User: The target is a DUF6894 domain-containing protein from Bradyrhizobium.

Target sequence: MARYYFDLRDGAELFRDEEGVELPTVRAAEVEAVRALGGLVRDVEPAAEGRDMIIDVRNDDGPVSQVSLVFAINRHGSHS

Starting nanobody, numbered sequentially along the chain: EVQLVESGGGLVQPGGSLTLSCAASGFTFSDYSMAWYRQAPGKKRELVAGISRRGSTIYMDSVKGRFTISRDNAKNSVYLQMNSLRAEDTAVYYCAASRKIMFPVDYWGQGTLVTVSS

This is the structural model for those sequences.
């Protein structure tokens, strides 16, 4: 068991997790970060420009993993 | 049944203040992180402020120093004090509840409209 922290980067915004959660393994923390990003994409409308959402996973010793999701919409007829 | 009911939205002039409230029921409030999101027309829903189970707070940069999130576990409520309001703060504001960490959201409110206009 170790305490893992999940910092969200949404474009230029950074939201640091100061509380964290106890999880048994690094793999469990990575799965949690993937689930968090999936839920955010479901609930937060992605920007048309393919804005990145990133979770930085940390433990008390520092960075562990980074999980990112890139969303893009490519439209015929080019409006951008 | 889980409910999050927002109130306190309305029309306000630039530089004005509003307090949003969110009353929660149907779950153990003290086990949840709470947050306010907002969505302006034509824009994505974005996290505005969050408060952990133990009271740690986060804010998007554009609202730091103007907005204050707080919670009252005895009243099962979360609040957003909004001061020095600007036109870009116009949006529907949503109360959100998340188990343990602030992501992903488990329960959403229905939203309350804040309009900042002269």

Model: Every structure here, and every gain, loss or tie in binding, is computed rather than measured.

User: If R53K/P104V is made in the nanobody, is it predicted to be a stronger or weaker binder?

Model: Neither; it is comparable to the start, which remains the running best. In CDR2, R53 forms a salt bridge with target E19, whereas K53 reaches it through a backbone hydrogen bond. In CDR3, P104 rests against target A36 and G39, and valine keeps only A36. Together these changes seem tolerated.

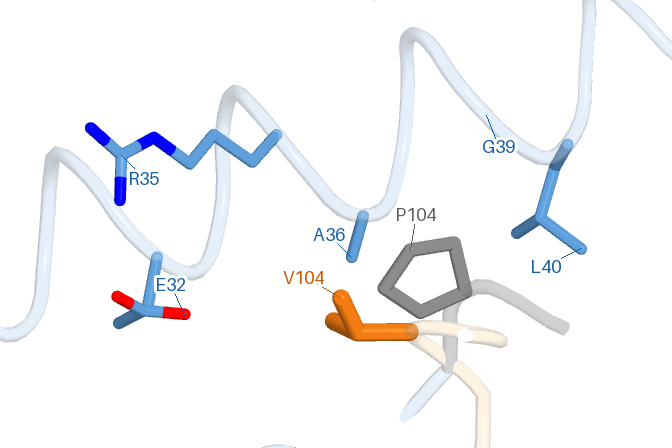
P104V beside target E32, R35, A36, G39 and L40, with the old side chain gray, the new one orange and the target's residues blue. Dashes in these pictures mark polar contacts in a single prediction; the text follows the consensus of the predictions, so the two can differ.

User: What happens to binding if we go with R53M/R54H?

Model: Predicted binding gets weaker. Both CDR2 arginines form salt bridges with target E19, and their replacements are largely uncharged. Losing that attraction is a plausible cause, though the mutant cannot be placed reliably on the target.

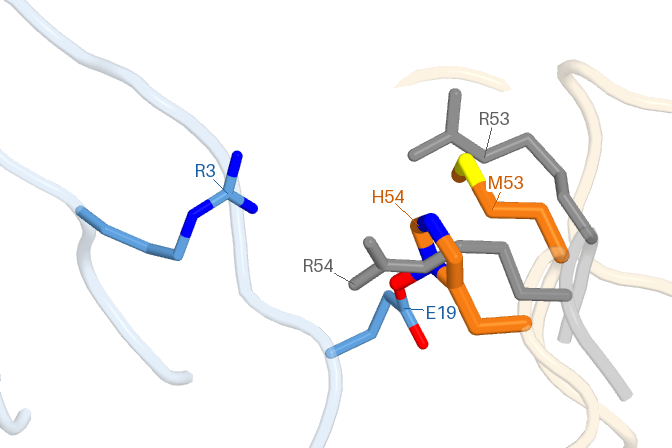
R53M and R54H with target R3 and E19.

User: Is the I101V/V105L mutant worse at binding than the running best?

Model: Yes, it is predicted to be worse. In CDR3, I101 lies against target F6 and V21, while V105 only grazes target R42 and D43. The shorter valine may cover F6 less well, but the new contacts are uncertain and either substitution could be responsible.

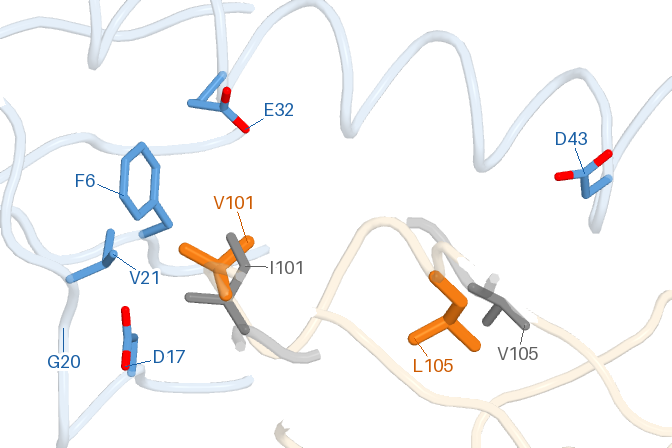
I101V and V105L with target F6, V21, E32 and D43.

User: Evaluate I58N: better binder, worse binder, or equivalent?

Model: Equivalent, by prediction. I58 in CDR2 sits against target F15. Asparagine keeps that contact, also touches target R16 and hydrogen bonds to its backbone. The polar bond may offset the loss of hydrophobic surface. The running best keeps I58.

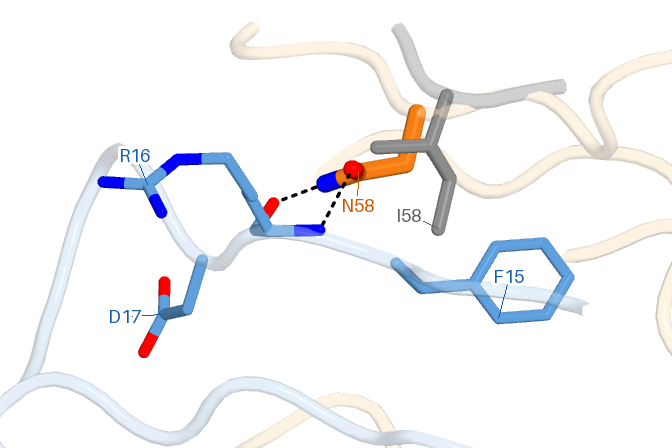
I58N with target F15, R16 and D17.

User: Would you call S52R/F103L a stronger or weaker binder?

Model: Much weaker, as modelled. S52 in CDR2 hydrogen bonds to target E19, and F103 in CDR3 nestles among target L8, A36 and L40. Arginine may crowd the first site and leucine may underfill the second, but there is no dependable complex to check either idea against.

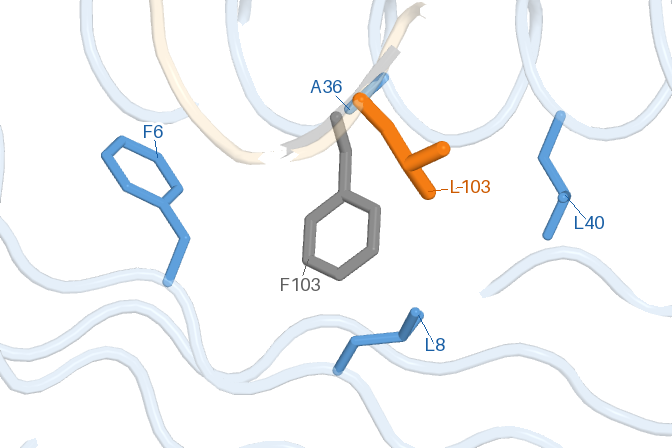
F103L with target F6, L8, A36 and L40.

User: What does R53S/I101L do to binding?

Model: It is expected to weaken it. Serine cannot make the salt bridge from R53 to target E19, and leucine moves the branch of the side chain that meets target F6 and V21. The mutant's placement is unresolved, as is each substitution's share of the loss.

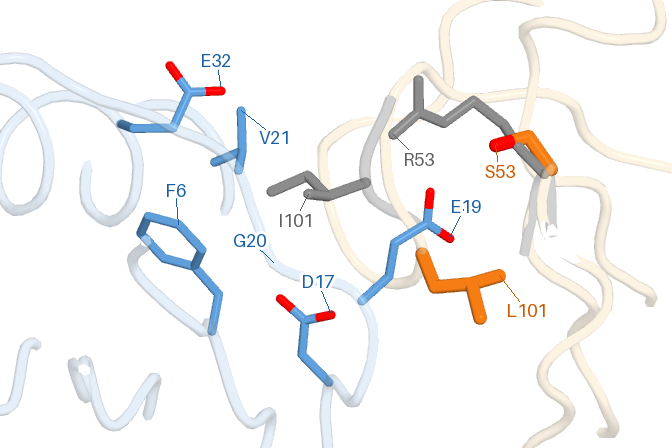
R53S and I101L laid onto the earlier design's pose, with target F6, E19, V21 and E32.

User: Is I101F worse at binding than the running best?

Model: Yes, the prediction is worse. An aromatic ring replaces the isoleucine beside target F6 and V21, and no clear binding arrangement emerges. The ring may be hard to accommodate with the rest of the nanobody as it stands.

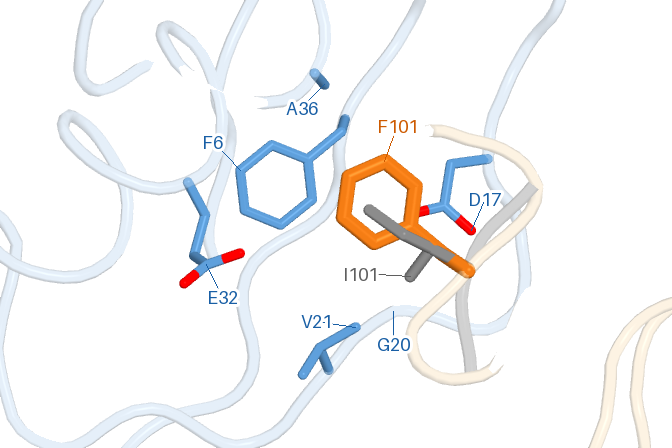
I101F with target F6, V21, E32 and A36.

User: Evaluate R53T: better, worse, or equivalent?

Model: A far worse binder, by prediction. Threonine is short and neutral, so it cannot reproduce the salt bridge to target E19, and its own contacts are uncertain. Since the lysine mutant holds level while those with methionine, serine or threonine fall, this CDR2 position seems to prefer a long, basic side chain.

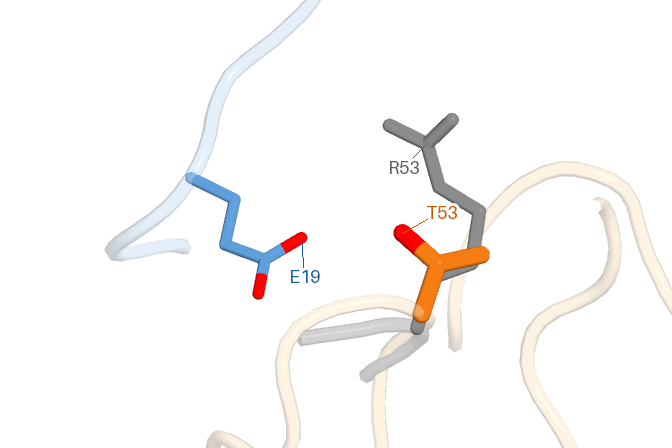
R53T with target E19.

User: If Y59W/P104I is made, is the result stronger or weaker?

Model: Computed binding is weaker. Y59 in CDR2 only brushes target F15, while P104 meets the target helix at A36 and G39. Both replacements add bulk, but without a trustworthy model of the complex, the contacts do not explain the loss.

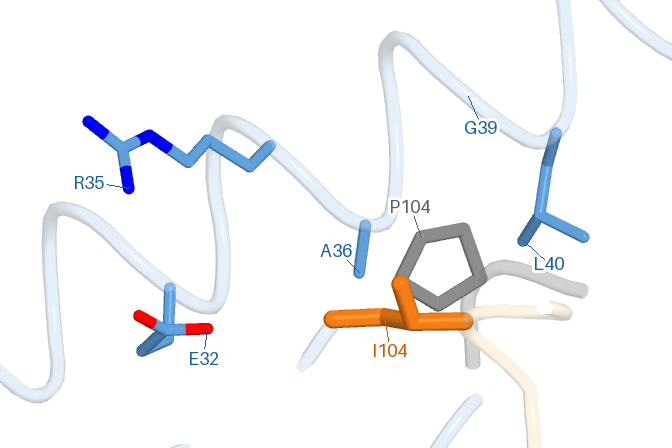
P104I with target R35, A36, G39 and L40.

User: What happens if we go with S52N/I101L?

Model: Predicted binding drops. The serine hydroxyl that bonds to target E19 becomes a larger amide, and the side chain against target F6 and V21 changes shape. The new contacts are unclear. Both mutants containing I101L fare worse, though neither isolates it.

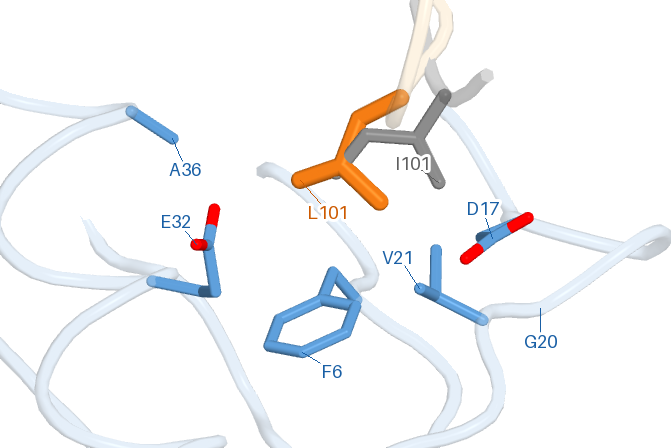
I101L with target F6, V21, E32 and A36.

User: Does I58Q bind worse than the running best?

Model: Yes, according to the prediction. Glutamine replaces the isoleucine against target F15, and the mutant finds no convincing fit. Asparagine is tolerated here, so polarity alone is an unlikely cause; the extra methylene may put the amide in a less useful place.

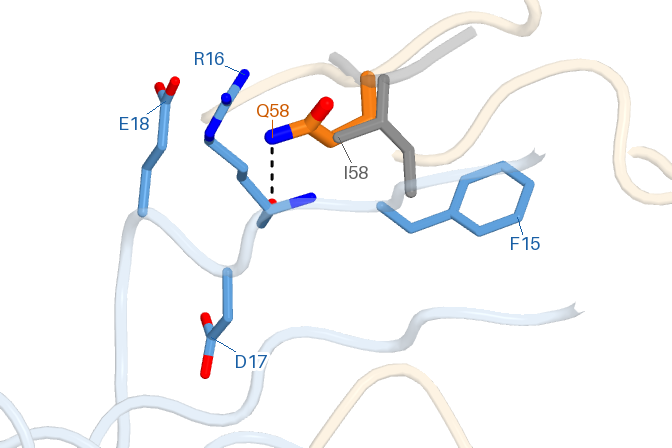
I58Q with target F15, R16, D17 and E18.

User: Evaluate S56K/P104L: better binder, worse binder, or equivalent?

Model: A better predicted binder, and the new running best. S56 in CDR2 hardly reaches target E18, whereas K56 lies against it and hydrogen bonds to its backbone, bringing positive charge to an acidic loop. L104 keeps target A36 and trades G39 for R35, whose long stem offers nonpolar surface. Either substitution could drive the gain.

The framework also engages: Y37 meets target L40, and Q39 and R45 gain hydrogen bonds to target E45 and R51. In exchange, K44 leaves target E45, F103 leaves target L40, and R54 loses its bond to the backbone of target E19.

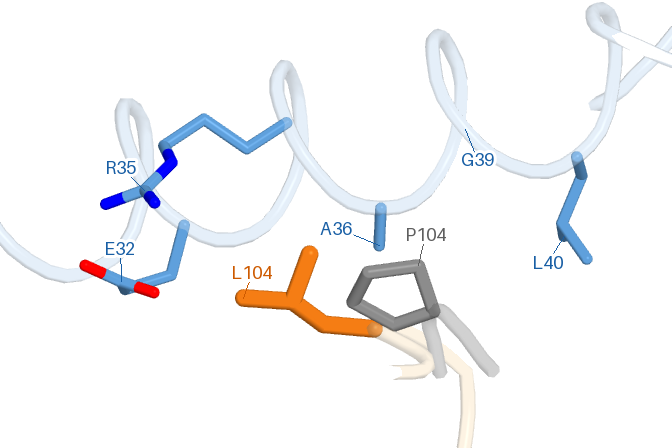
P104L with target R35, A36, G39 and L40.

User: With S56K/P104L carried forward, would R54K/K56N be stronger or weaker?

Model: Neither; predicted binding is comparable, so the running best stands. K54 leans on target E19 as R54 does. N56 gives up the contacts with target E18 and only skims E19, suggesting that those lysine contacts are not essential.

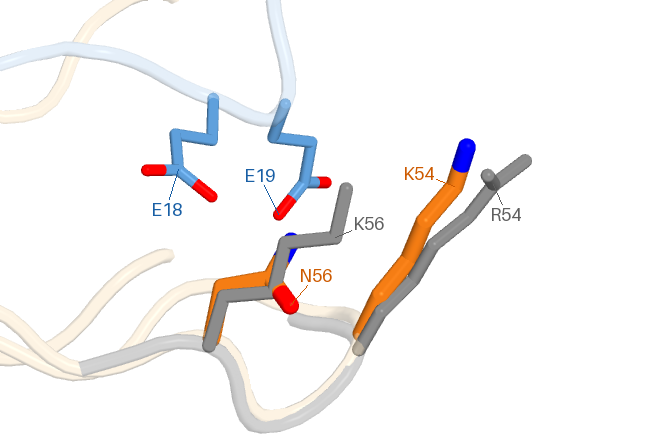
R54K and K56N with target E18 and E19.

User: What happens to binding with S33D/R54S?

Model: It is predicted to improve, making this the running best. R54 merely touches target E19, whereas S54 hydrogen bonds to it, although R53 loses its salt bridge there. A small hydroxyl may suit this close approach. Position 33 in CDR1 makes no lasting target contact as either residue, but an indirect contribution cannot be excluded.

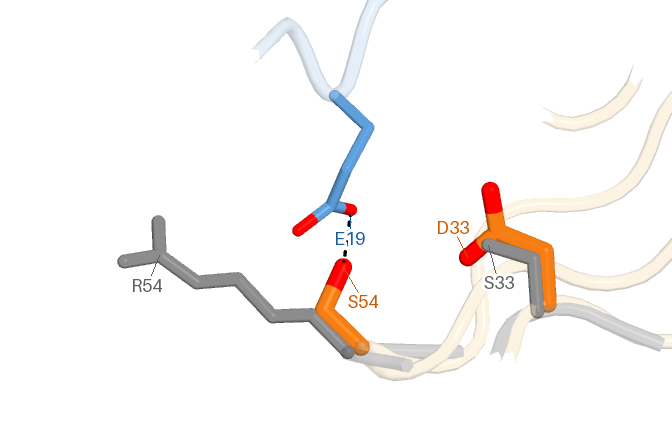
S33D and R54S with target E19.

User: On this S33D/R54S/S56K/P104L background, is I101F worse than the running best?

Model: No, it is predicted to be better and becomes the running best. F101 keeps target F6 and exchanges V21 for E32 and A36, spanning strand and helix. Nanobody F103 gains target F6 and D7, while framework W108 stops packing against target D43. The same substitution hurts the starting design, so the intervening changes probably let the ring settle differently.

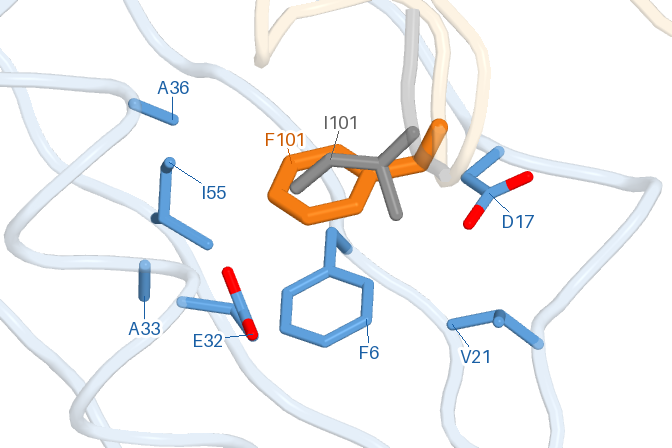
I101F with target F6, V21, E32, A33, A36 and I55.

User: Evaluate L104M: better, worse, or equivalent?

Model: Far worse in predicted binding. Both side chains touch target R35 and A36, so the contacts do not explain the drop. Leucine's compact, branched tip may fit the helix better than flexible methionine does.

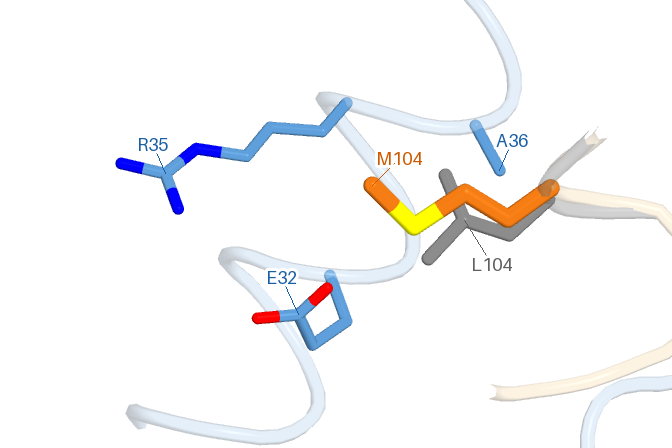
L104M with target E32, R35 and A36.

User: Would S54T/I58P give a stronger or weaker binder?

Model: Neither; it is modelled as comparable and is not carried forward. T54 preserves the hydrogen bond to target E19 and adds some packing, while P58 largely withdraws from target F15. The effects may cancel, or both may be small.

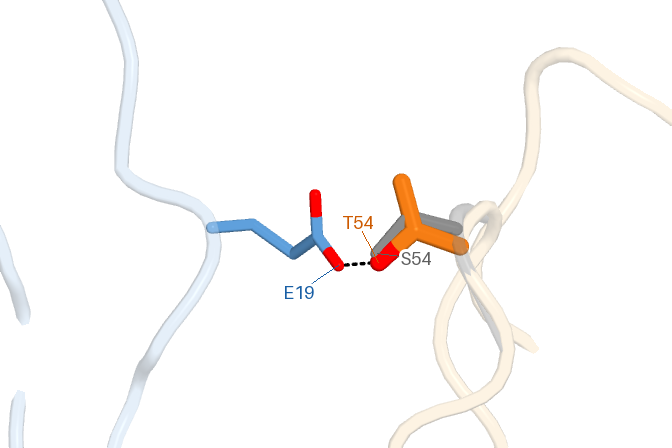
S54T with target E19.

User: What happens to binding if we go with S52T?

Model: Nothing really; the prediction is roughly unchanged, and S52 stays. Both residues touch target E19 and hydrogen bond to it, so there appears to be room for a methyl group when the hydroxyl is retained.

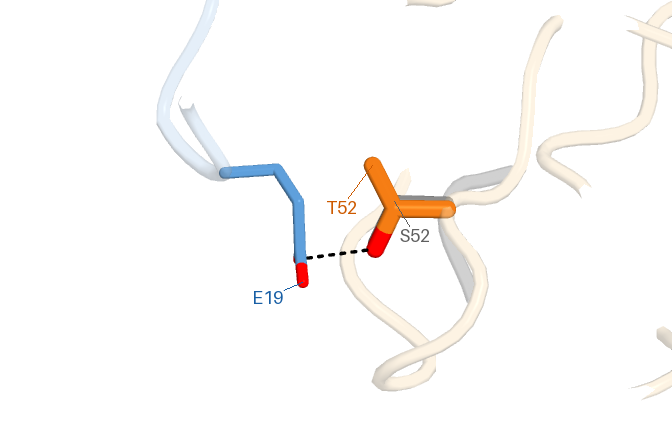
S52T with target E19.

User: Is F101W/V105W worse at binding than the running best?

Model: Yes, it is predicted to be far worse. W101 keeps target F6, E32 and A36, adds V21 and A33, and hydrogen bonds to E32. Position 105 scarcely reaches target L40 either way. Although W108 regains its packing against target D43, Y37 loses target L40 and F103 loses target F6 and D7. The added bulk may displace more valuable neighboring contacts, but neither tryptophan can be blamed alone.

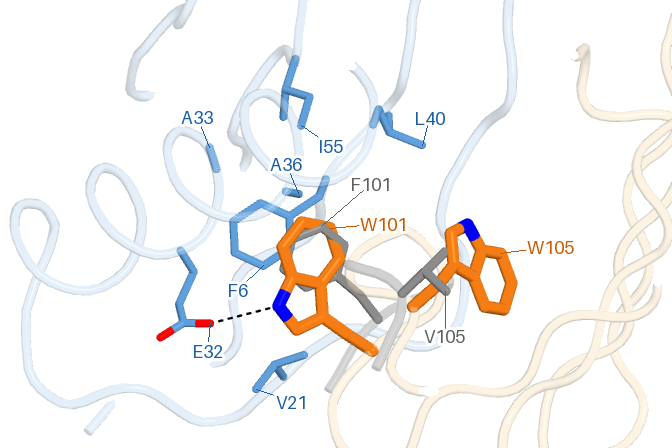
F101W and V105W with target F6, V21, E32, A33, A36 and L40.

User: Which design is best overall?

Model: S33D/R54S/S56K/I101F/P104L, which is predicted to bind far better than the start and has a confidently modelled interface.

Its sequence: EVQLVESGGGLVQPGGSLTLSCAASGFTFSDYDMAWYRQAPGKKRELVAGISRSGKTIYMDSVKGRFTISRDNAKNSVYLQMNSLRAEDTAVYYCAASRKFMFLVDYWGQGTLVTVSS

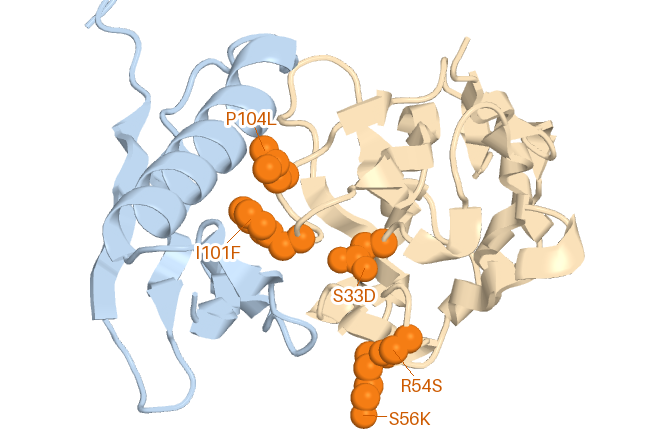
The whole final complex, with the target pale blue, the nanobody pale orange and the side chains that differ from the start as orange spheres.

User: What does this target want from a binder?

Model: The predictions favor closely fitted hydrophobic side chains in CDR3: F101 against target F6, E32 and A36, F103 against target F6, D7, L8 and F15, and L104 against target R35 and A36. Beside them, K100 forms a salt bridge with target E32. The benefit of F101 depends on the other substitutions.

Around target E19, they favor serine or threonine at CDR2 positions 52 and 54 and, judging from the starting design, a long basic residue at 53. Position 58 is more forgiving, though glutamine fares poorly. The framework extends the interface, with L47 and M60 on target F15, Y37 on target L40 and K44 paired with target D10, but no mutant tests these.

The predictions argue against threonine at 53, methionine at 104, tryptophans at both 101 and 105, and arginine at 52 combined with leucine at 103. Overall, they favor hydroxyls at the target's acidic loop and hydrophobic residues that fit its strand and helix without displacing their neighbors.